A tryptophan on a strand of the target, the molybdopterin synthase catalytic subunit from Pseudomonadota, lies amid a patch of aromatic side chains. A 63-residue minibinder covers this patch, mainly with its first helix and the following loop.

Target sequence: MFWVKIQESPFDAEIPVLDQQIQINNCGAIVSFKGIVRGYDEQEPLSHLYLEHFPGVTEQEIERILQQAKEYWPIESAIVIHRVGRLNIGESIVLVMVAASHRKAAFEASQFIMDYLKTEAPFWKKEFFQNETSRWVKAKESDIEQKKRWQLPS

Starting binder sequence: DRQRFINLQVHLHLQDEAARTGERPKGIKEIRVREKPDGKTAEVEIIFHDGSTETFEVVLPPQ

The two are predicted to dock like this:
């Protein structure tokens, strides 16, 4: 099974059920990655995050990433759950679960999915700091490199 | 893929606008693309659910 879900609600209570559901066919390995809200950004203490996605487009990009992983590795299943809205420190942001017959495919595909999700799936992030300031995060250097692929030199 | 390129440009444009203004990105209702006669540039119009619009120009990638 290959799917993505973007949701405001927490998913941590659902992980045991997802773990059972992803174990289909002759599954010999499951890799789960969970991204968590850190307490700092650039040494500034955070109070929380706020995330928006690009409806339809974010889902399509993540689905494309999952299909690419399926093409490159002999994986049985890959799922992504990504949260949006208000996220407190220590809360889970993203889950990537990959099931395969063997561990190499499961590990490599999960790393591929996370690397491309971080660079190609459109989200907008607002950081709120303990000093009561906030900011919408600017394009990072990796995002700038992807943008350059689609633009002429100036 | 032209549509993926346009979606990326809209994402980056709204990211920069949010960082500049401090305002939350508005909900996108529709994106319209008008290629200019030179075939090299396009005008991108974002129509938001609240009825407002933004426009910007992009340089299209070579086909």

That tryptophan is Trp124, and the target's Tyr50, Phe54 and Trp136 share the site with it. All structures and binding effects here are computed rather than measured, and may be mistaken.

## Mutant 1: position 11

His11→Phe, in the binder's first helix, is predicted to boost binding. Histidine lies against target Pro122 and Trp124 and hydrogen-bonds to the Phe123 backbone. Phenylalanine gives up that bond, keeps the backbone bond to Trp124, and extends its packing to Phe54 and Phe123. A nonpolar ring probably suits these hydrophobic neighbors better. This mutant becomes the running best.

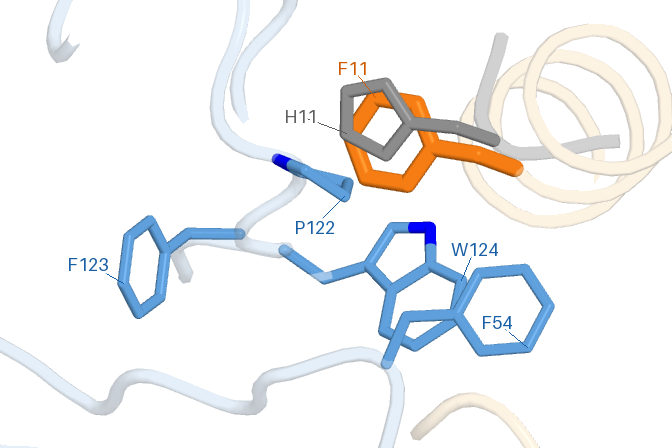
His11→Phe, with the old side chain gray, the new one orange, and target Phe54, Pro122, Phe123 and Trp124 blue. Here and below, any dashes link polar atoms that lie close in one sampled model; the text counts only contacts that most of the models share.

## Mutant 2: positions 7, 36 and 59

With Asn7→Leu, Lys36→Leu and Val59→Glu, the binder is predicted to bind far worse than the running best. Leucine meets target Val57 as asparagine does, while loop position 36 and strand position 59 make no lasting target contact before or after. Binder Arg24 loses its hydrogen bond to target Tyr50, but the contacts hardly explain so large a drop.

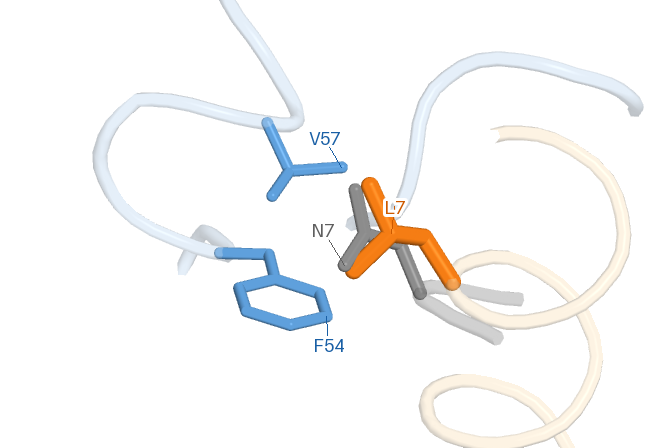
Asn7→Leu beside target Phe54 and Val57.

## Mutant 3: position 25

Pro25→Leu leaves predicted binding about the same. In the binder's loop, leucine keeps proline's contacts with target Trp124 and Trp136 and adds Glu52. The backbone hydrogen bond to Trp136 passes from binder Gly22 to Glu23, while Arg24 loses its polar links to target Tyr50 and Glu52. Gains and losses may cancel, and the running best stays.

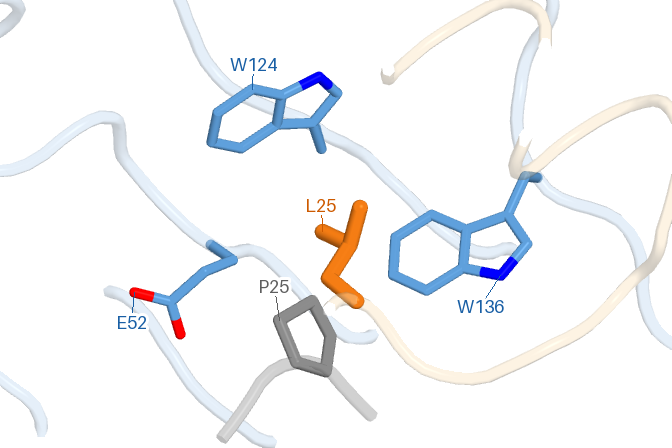
Pro25→Leu with target Glu52, Trp124 and Trp136.

## Mutant 4: position 15

For Gln15→Glu, the predicted effect is roughly neutral. Both helix side chains rest against target Trp124 and Lys138, but glutamate lacks the amide that hydrogen-bonds to the Val137 backbone. That bond may matter little, or a negative charge near Lys138 may compensate. Glutamine is retained.

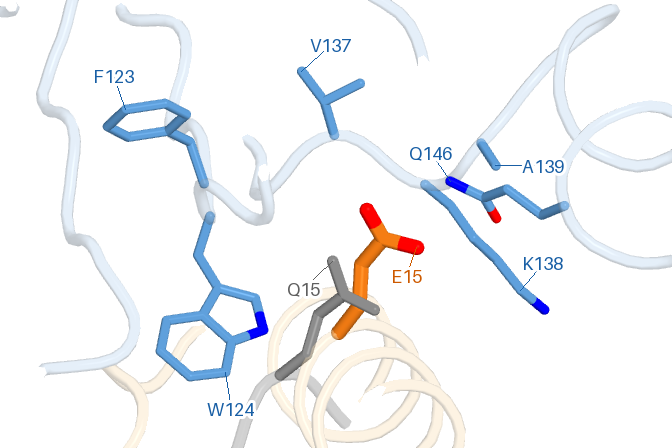
Gln15→Glu near target Trp124, Val137 and Lys138.

## Mutant 5: position 14

Leu14→Trp is predicted to destabilize the complex strongly. This helix position touches target Trp124 with either side chain, so the contacts alone give no explanation. The bulky indole finds no new partner and may be too large for the space.

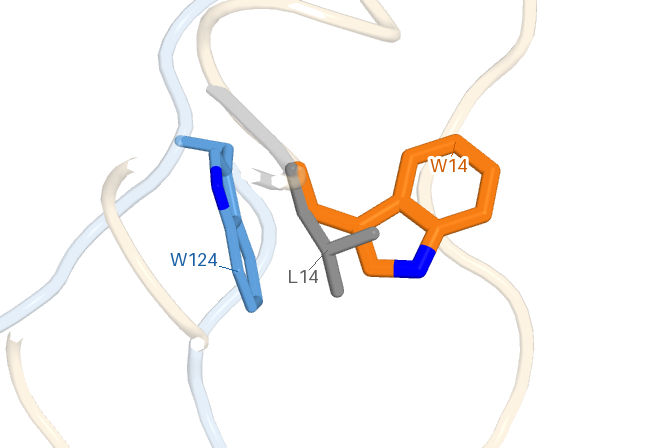
Leu14→Trp against target Trp124.

## Mutant 6: position 24

The predicted effect of Arg24→Leu is negative. From the loop, arginine forms a salt bridge with target Glu52 and a hydrogen bond with Tyr50. Leucine still touches Tyr50 and Trp136 but can make neither polar interaction, which probably accounts for the loss. The backbone bond to Trp136 also moves from binder Gly22 to Ala18.

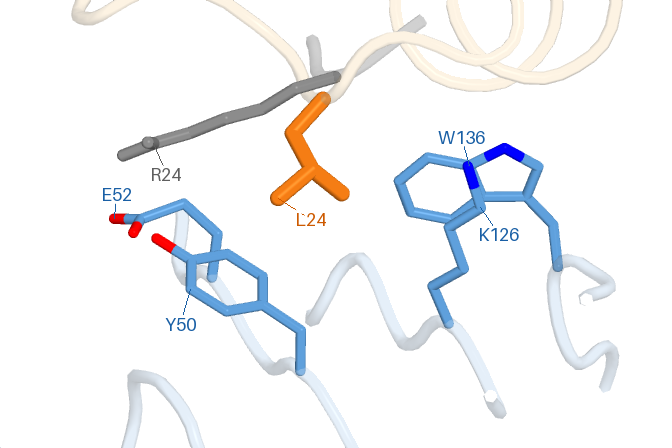
Arg24→Leu among target Tyr50, Glu52, Lys126 and Trp136.

## Mutant 7: positions 10, 15 and 23

Together, Val10→Tyr, Gln15→Glu and Glu23→Lys are predicted to diminish binding sharply. In the running best, Val10 meets target Phe54, Gln15 meets Trp124 and Lys138, and Glu23 grazes Trp136. The mutant cannot be placed reliably, so its contacts are unknown. Since Gln15→Glu alone is neutral, suspicion falls on the other mutations or on the combination.

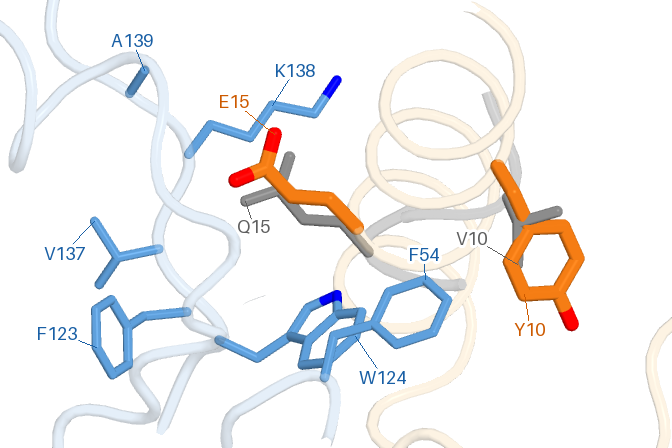
Gln15→Glu and Val10→Tyr with target Phe54, Trp124 and Lys138.

## Mutant 8: position 4

The Arg4→Gln mutant is predicted to bind worse. Early in the helix, arginine forms a salt bridge with target Glu61, despite lying near the like-charged Arg64. Glutamine avoids that repulsion but offers Glu61 a hydrogen bond in place of the charge pair, and binder Phe11 loses touch with target Phe54. The salt bridge seems worth its cost.

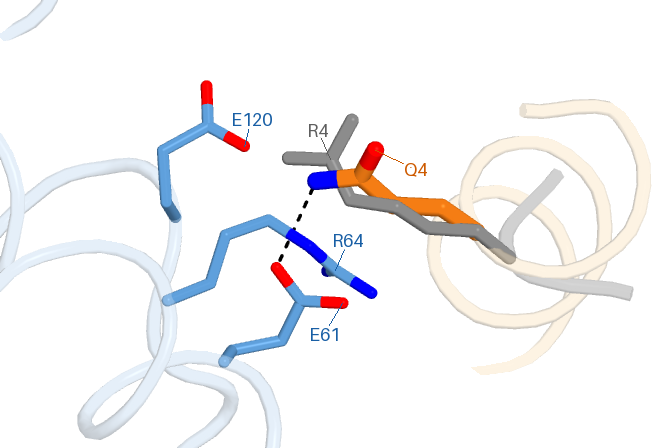
Arg4→Gln near target Glu61, Arg64 and Glu120.

## Mutant 9: position 15

Gln15→Phe has a strongly negative predicted effect. The ring adds packing with target Trp136 and Val137 but cannot make glutamine's hydrogen bond. Backbone bonds from binder Phe11 to target Trp124 and from binder Gly22 to target Trp136 also disappear, suggesting that the extra bulk unseats the binder.

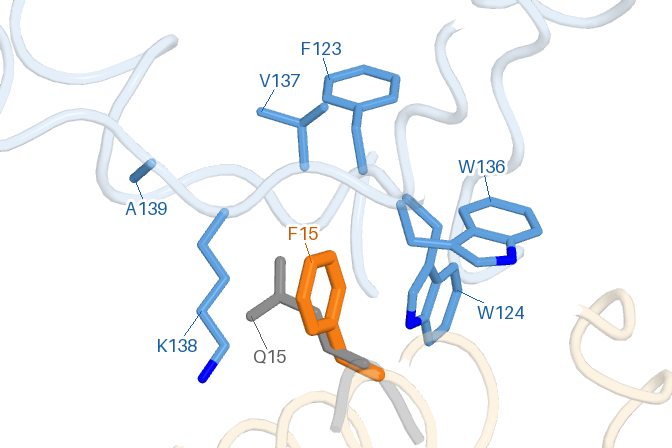
Gln15→Phe beside target Trp124, Trp136, Val137 and Lys138.

## Mutant 10: position 7

Asn7→Val is predicted to destabilize the complex severely. Asparagine lies against target Val57, whereas the mutant has no dependable placement from which to read contacts. Valine's branching near the backbone may fit this helix poorly, though that remains a guess.

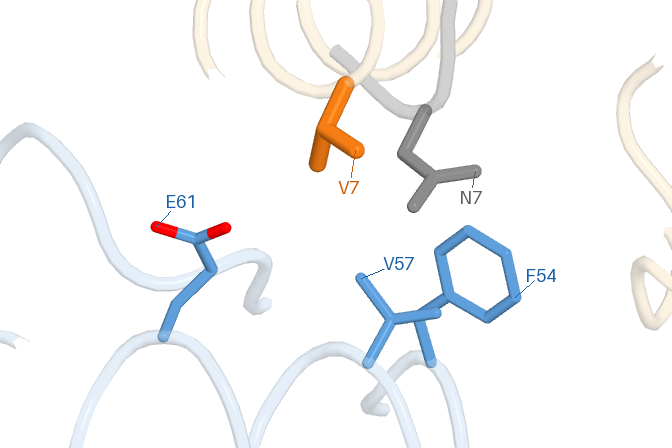
Asn7→Val with target Phe54, Val57 and Glu61.

## Mutant 11: positions 7, 11 and 24

A binder carrying Asn7→Ala, Phe11→Ile and Arg24→Met is predicted to bind much worse. Its position on the target is uncertain. The mutations shorten the side chain facing target Val57, remove the ring beside Trp124 and eliminate the charge paired with Glu52. Any of these could contribute.

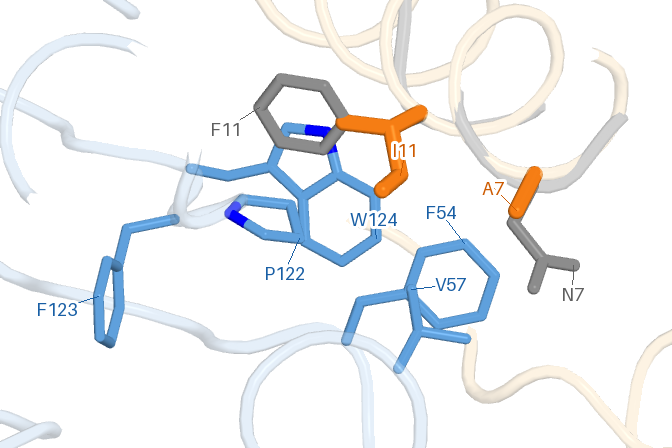
Phe11→Ile and Asn7→Ala, overlaid on the earlier design's pose, with target Phe54, Val57, Pro122 and Trp124.

## Mutant 12: positions 11, 19 and 25

For Phe11→Asp, Ala19→Glu and Pro25→Glu, the predicted effect is strongly negative. Phe11 and Pro25 both contact target Trp124 in the running best, and Ala19 skims Trp136. No trustworthy arrangement emerges for the mutant. Burying carboxylates against aromatic rings is probably costly, but the mutations cannot be judged separately.

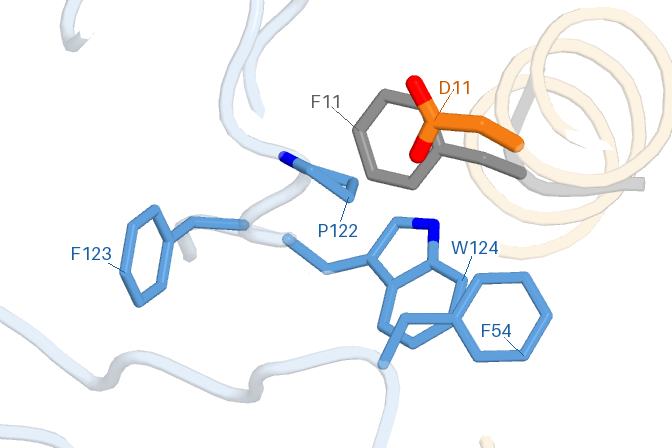
Phe11→Asp, overlaid on the earlier design's pose, with target Phe54, Pro122, Phe123 and Trp124.

## Mutant 13: positions 7, 8 and 26

Asn7→Tyr, Leu8→Arg and Lys26→Glu are jointly predicted to stabilize the complex. Tyrosine keeps the contact with target Val57 and reaches Phe54. Positions 8 and 26 start without steady partners; now Arg8 brushes target Thr119 and Glu120, and Glu26 lies against Tyr50.

The binder also shifts. Its Gly27 backbone hydrogen-bonds to target Glu52, and its Ile28 meets Glu52 and Pro55. In exchange, Phe11 leaves target Phe54, and binder Gly22 and Arg24 lose their hydrogen bonds to Trp136 and Tyr50, respectively. Aromatic packing and the reseated loop may both help, though no single mutation can be credited. All three enter the running best.

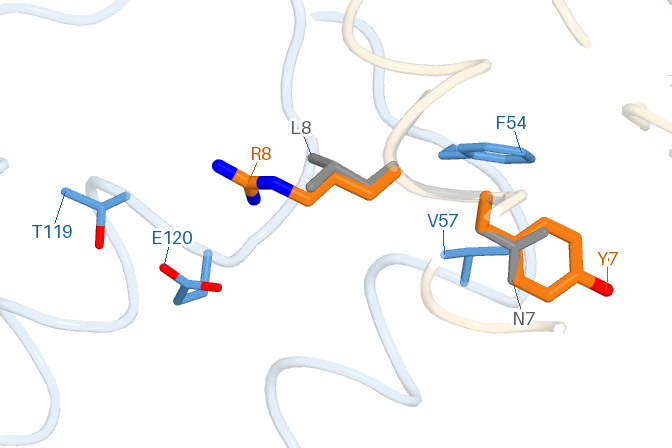
Asn7→Tyr and Leu8→Arg with target Phe54, Val57, Thr119 and Glu120.

## Mutant 14: position 25

On this new background, Pro25→Leu is predicted to boost binding. Proline now has no persistent target contact, and leucine restores packing with Trp124 and Trp136. Binder Glu23 gains a backbone bond to Trp136, while Glu26 takes over from Arg24 against that ring and forms a salt bridge with target Lys126. Unlike in mutant 3, leucine apparently has a gap to fill. It joins the running best.

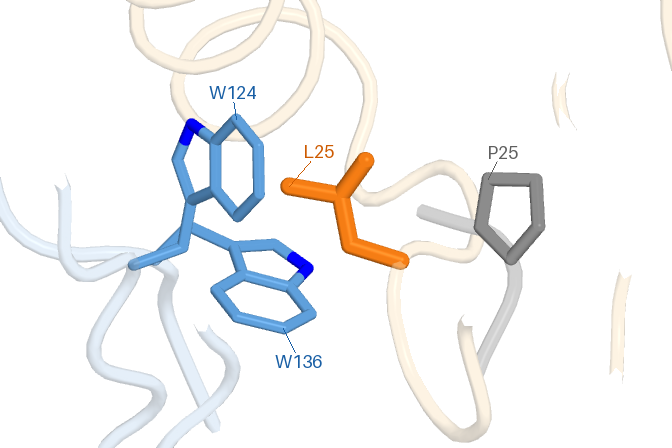
Pro25→Leu beside target Trp124 and Trp136.

## Mutant 15: positions 7, 11 and 14

Combining Tyr7→Trp, Phe11→Val and Leu14→Phe is predicted to diminish binding greatly. Positions 7 and 14 keep their partners, but Val11 lacks phenylalanine's contact with target Phe123 and its backbone bond to Trp124. Binder Arg8 and Glu23 lose hydrogen bonds to target Thr119 and Trp136, and Gln15 parts from Trp124. Redistributing bulk along the helix may spoil its fit.

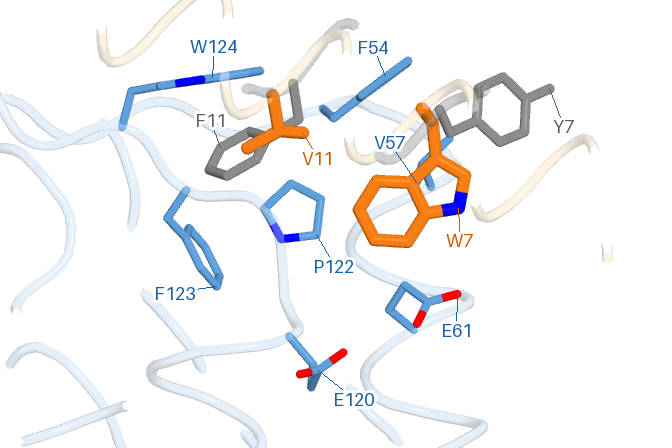
Phe11→Val and Tyr7→Trp with target Phe54, Val57, Pro122, Phe123 and Trp124.

## Mutant 16: position 18

With Ala18→Trp, the design is predicted to bind far worse. Alanine sits against target Trp136, and the indole reaches Trp124 as well. However, binder Leu25 loses both tryptophans, and Glu26 loses its salt bridge to target Lys126. The large ring seems to displace the loop, outweighing new contacts from binder Gly22 to Lys126 and from Arg24 to Tyr50 and Trp136.

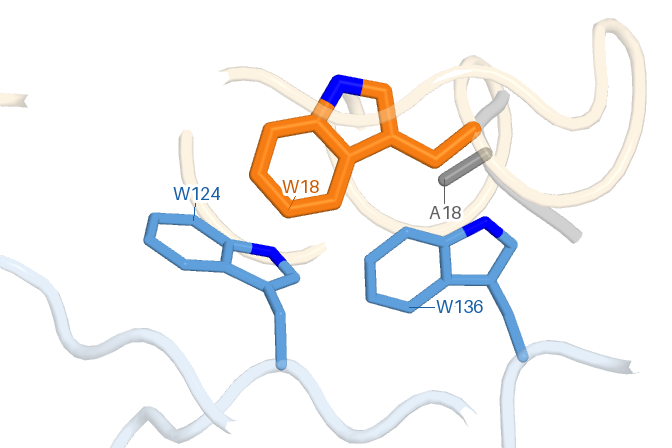
Ala18→Trp against target Trp124 and Trp136.

## Mutant 17: position 14

Predicted binding is essentially unchanged by Leu14→Val. The smaller side chain still reaches target Trp124, and binder Gln15 gains a hydrogen bond to the backbone of target Ala139. Either aliphatic residue appears adequate here, and the running best keeps leucine.

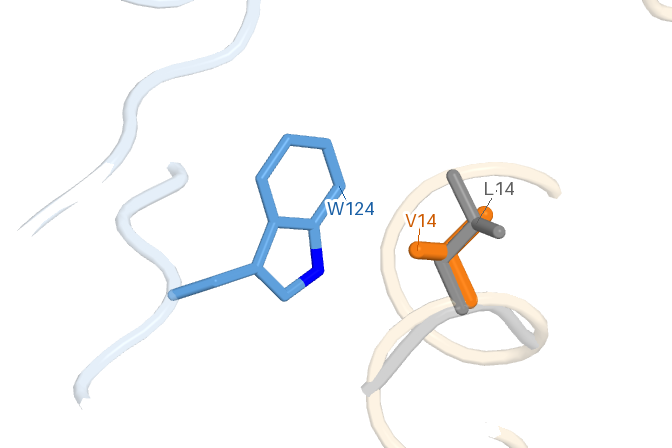
Leu14→Val beside target Trp124.

## The resulting design

Mutant 14 is the best overall and is predicted to bind far better than the starting binder. It carries Asn7→Tyr, Leu8→Arg, His11→Phe, Pro25→Leu and Lys26→Glu.

Final binder sequence: DRQRFIYRQVFLHLQDEAARTGERLEGIKEIRVREKPDGKTAEVEIIFHDGSTETFEVVLPPQ

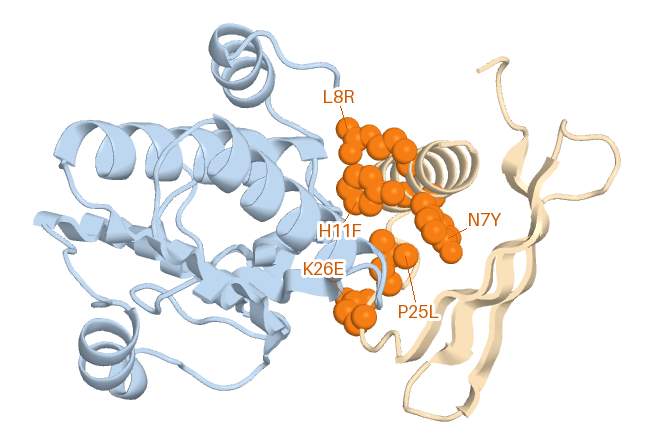
The final complex, with the target pale blue, the binder pale orange, and side chains that differ from the start as orange spheres.

The predictions favor a helix that fits closely over the target's aromatic patch. Binder position 11 prefers phenylalanine against target Pro122, Phe123 and Trp124. Tyrosine at 7, introduced alongside other mutations, spans target Phe54 and Val57, with binder Val10 also on Phe54. A modest aliphatic side chain suits position 14, glutamine or glutamate suits 15, and alanine suits 18. At the polar edge, binder Arg4 pairs with target Glu61, and Arg8 bonds to the target's Thr119 backbone.

In the loop, leucine at 25 is favored against both target tryptophans once the binder has shifted. Binder Glu26 pairs with target Lys126, the backbones of Gly27 and Ile28 bond to target Glu52, and binder Ile28 and Ile31 cover Pro55 and Trp124.

The predictions disfavor tryptophan at binder positions 14 and 18, phenylalanine at 15, valine at 7, and giving up arginines that form salt bridges. Every combination that replaces Phe11 also fares poorly. Added bulk appears useful where it fills an opening, and costly where it disturbs neighboring packing or backbone hydrogen bonds.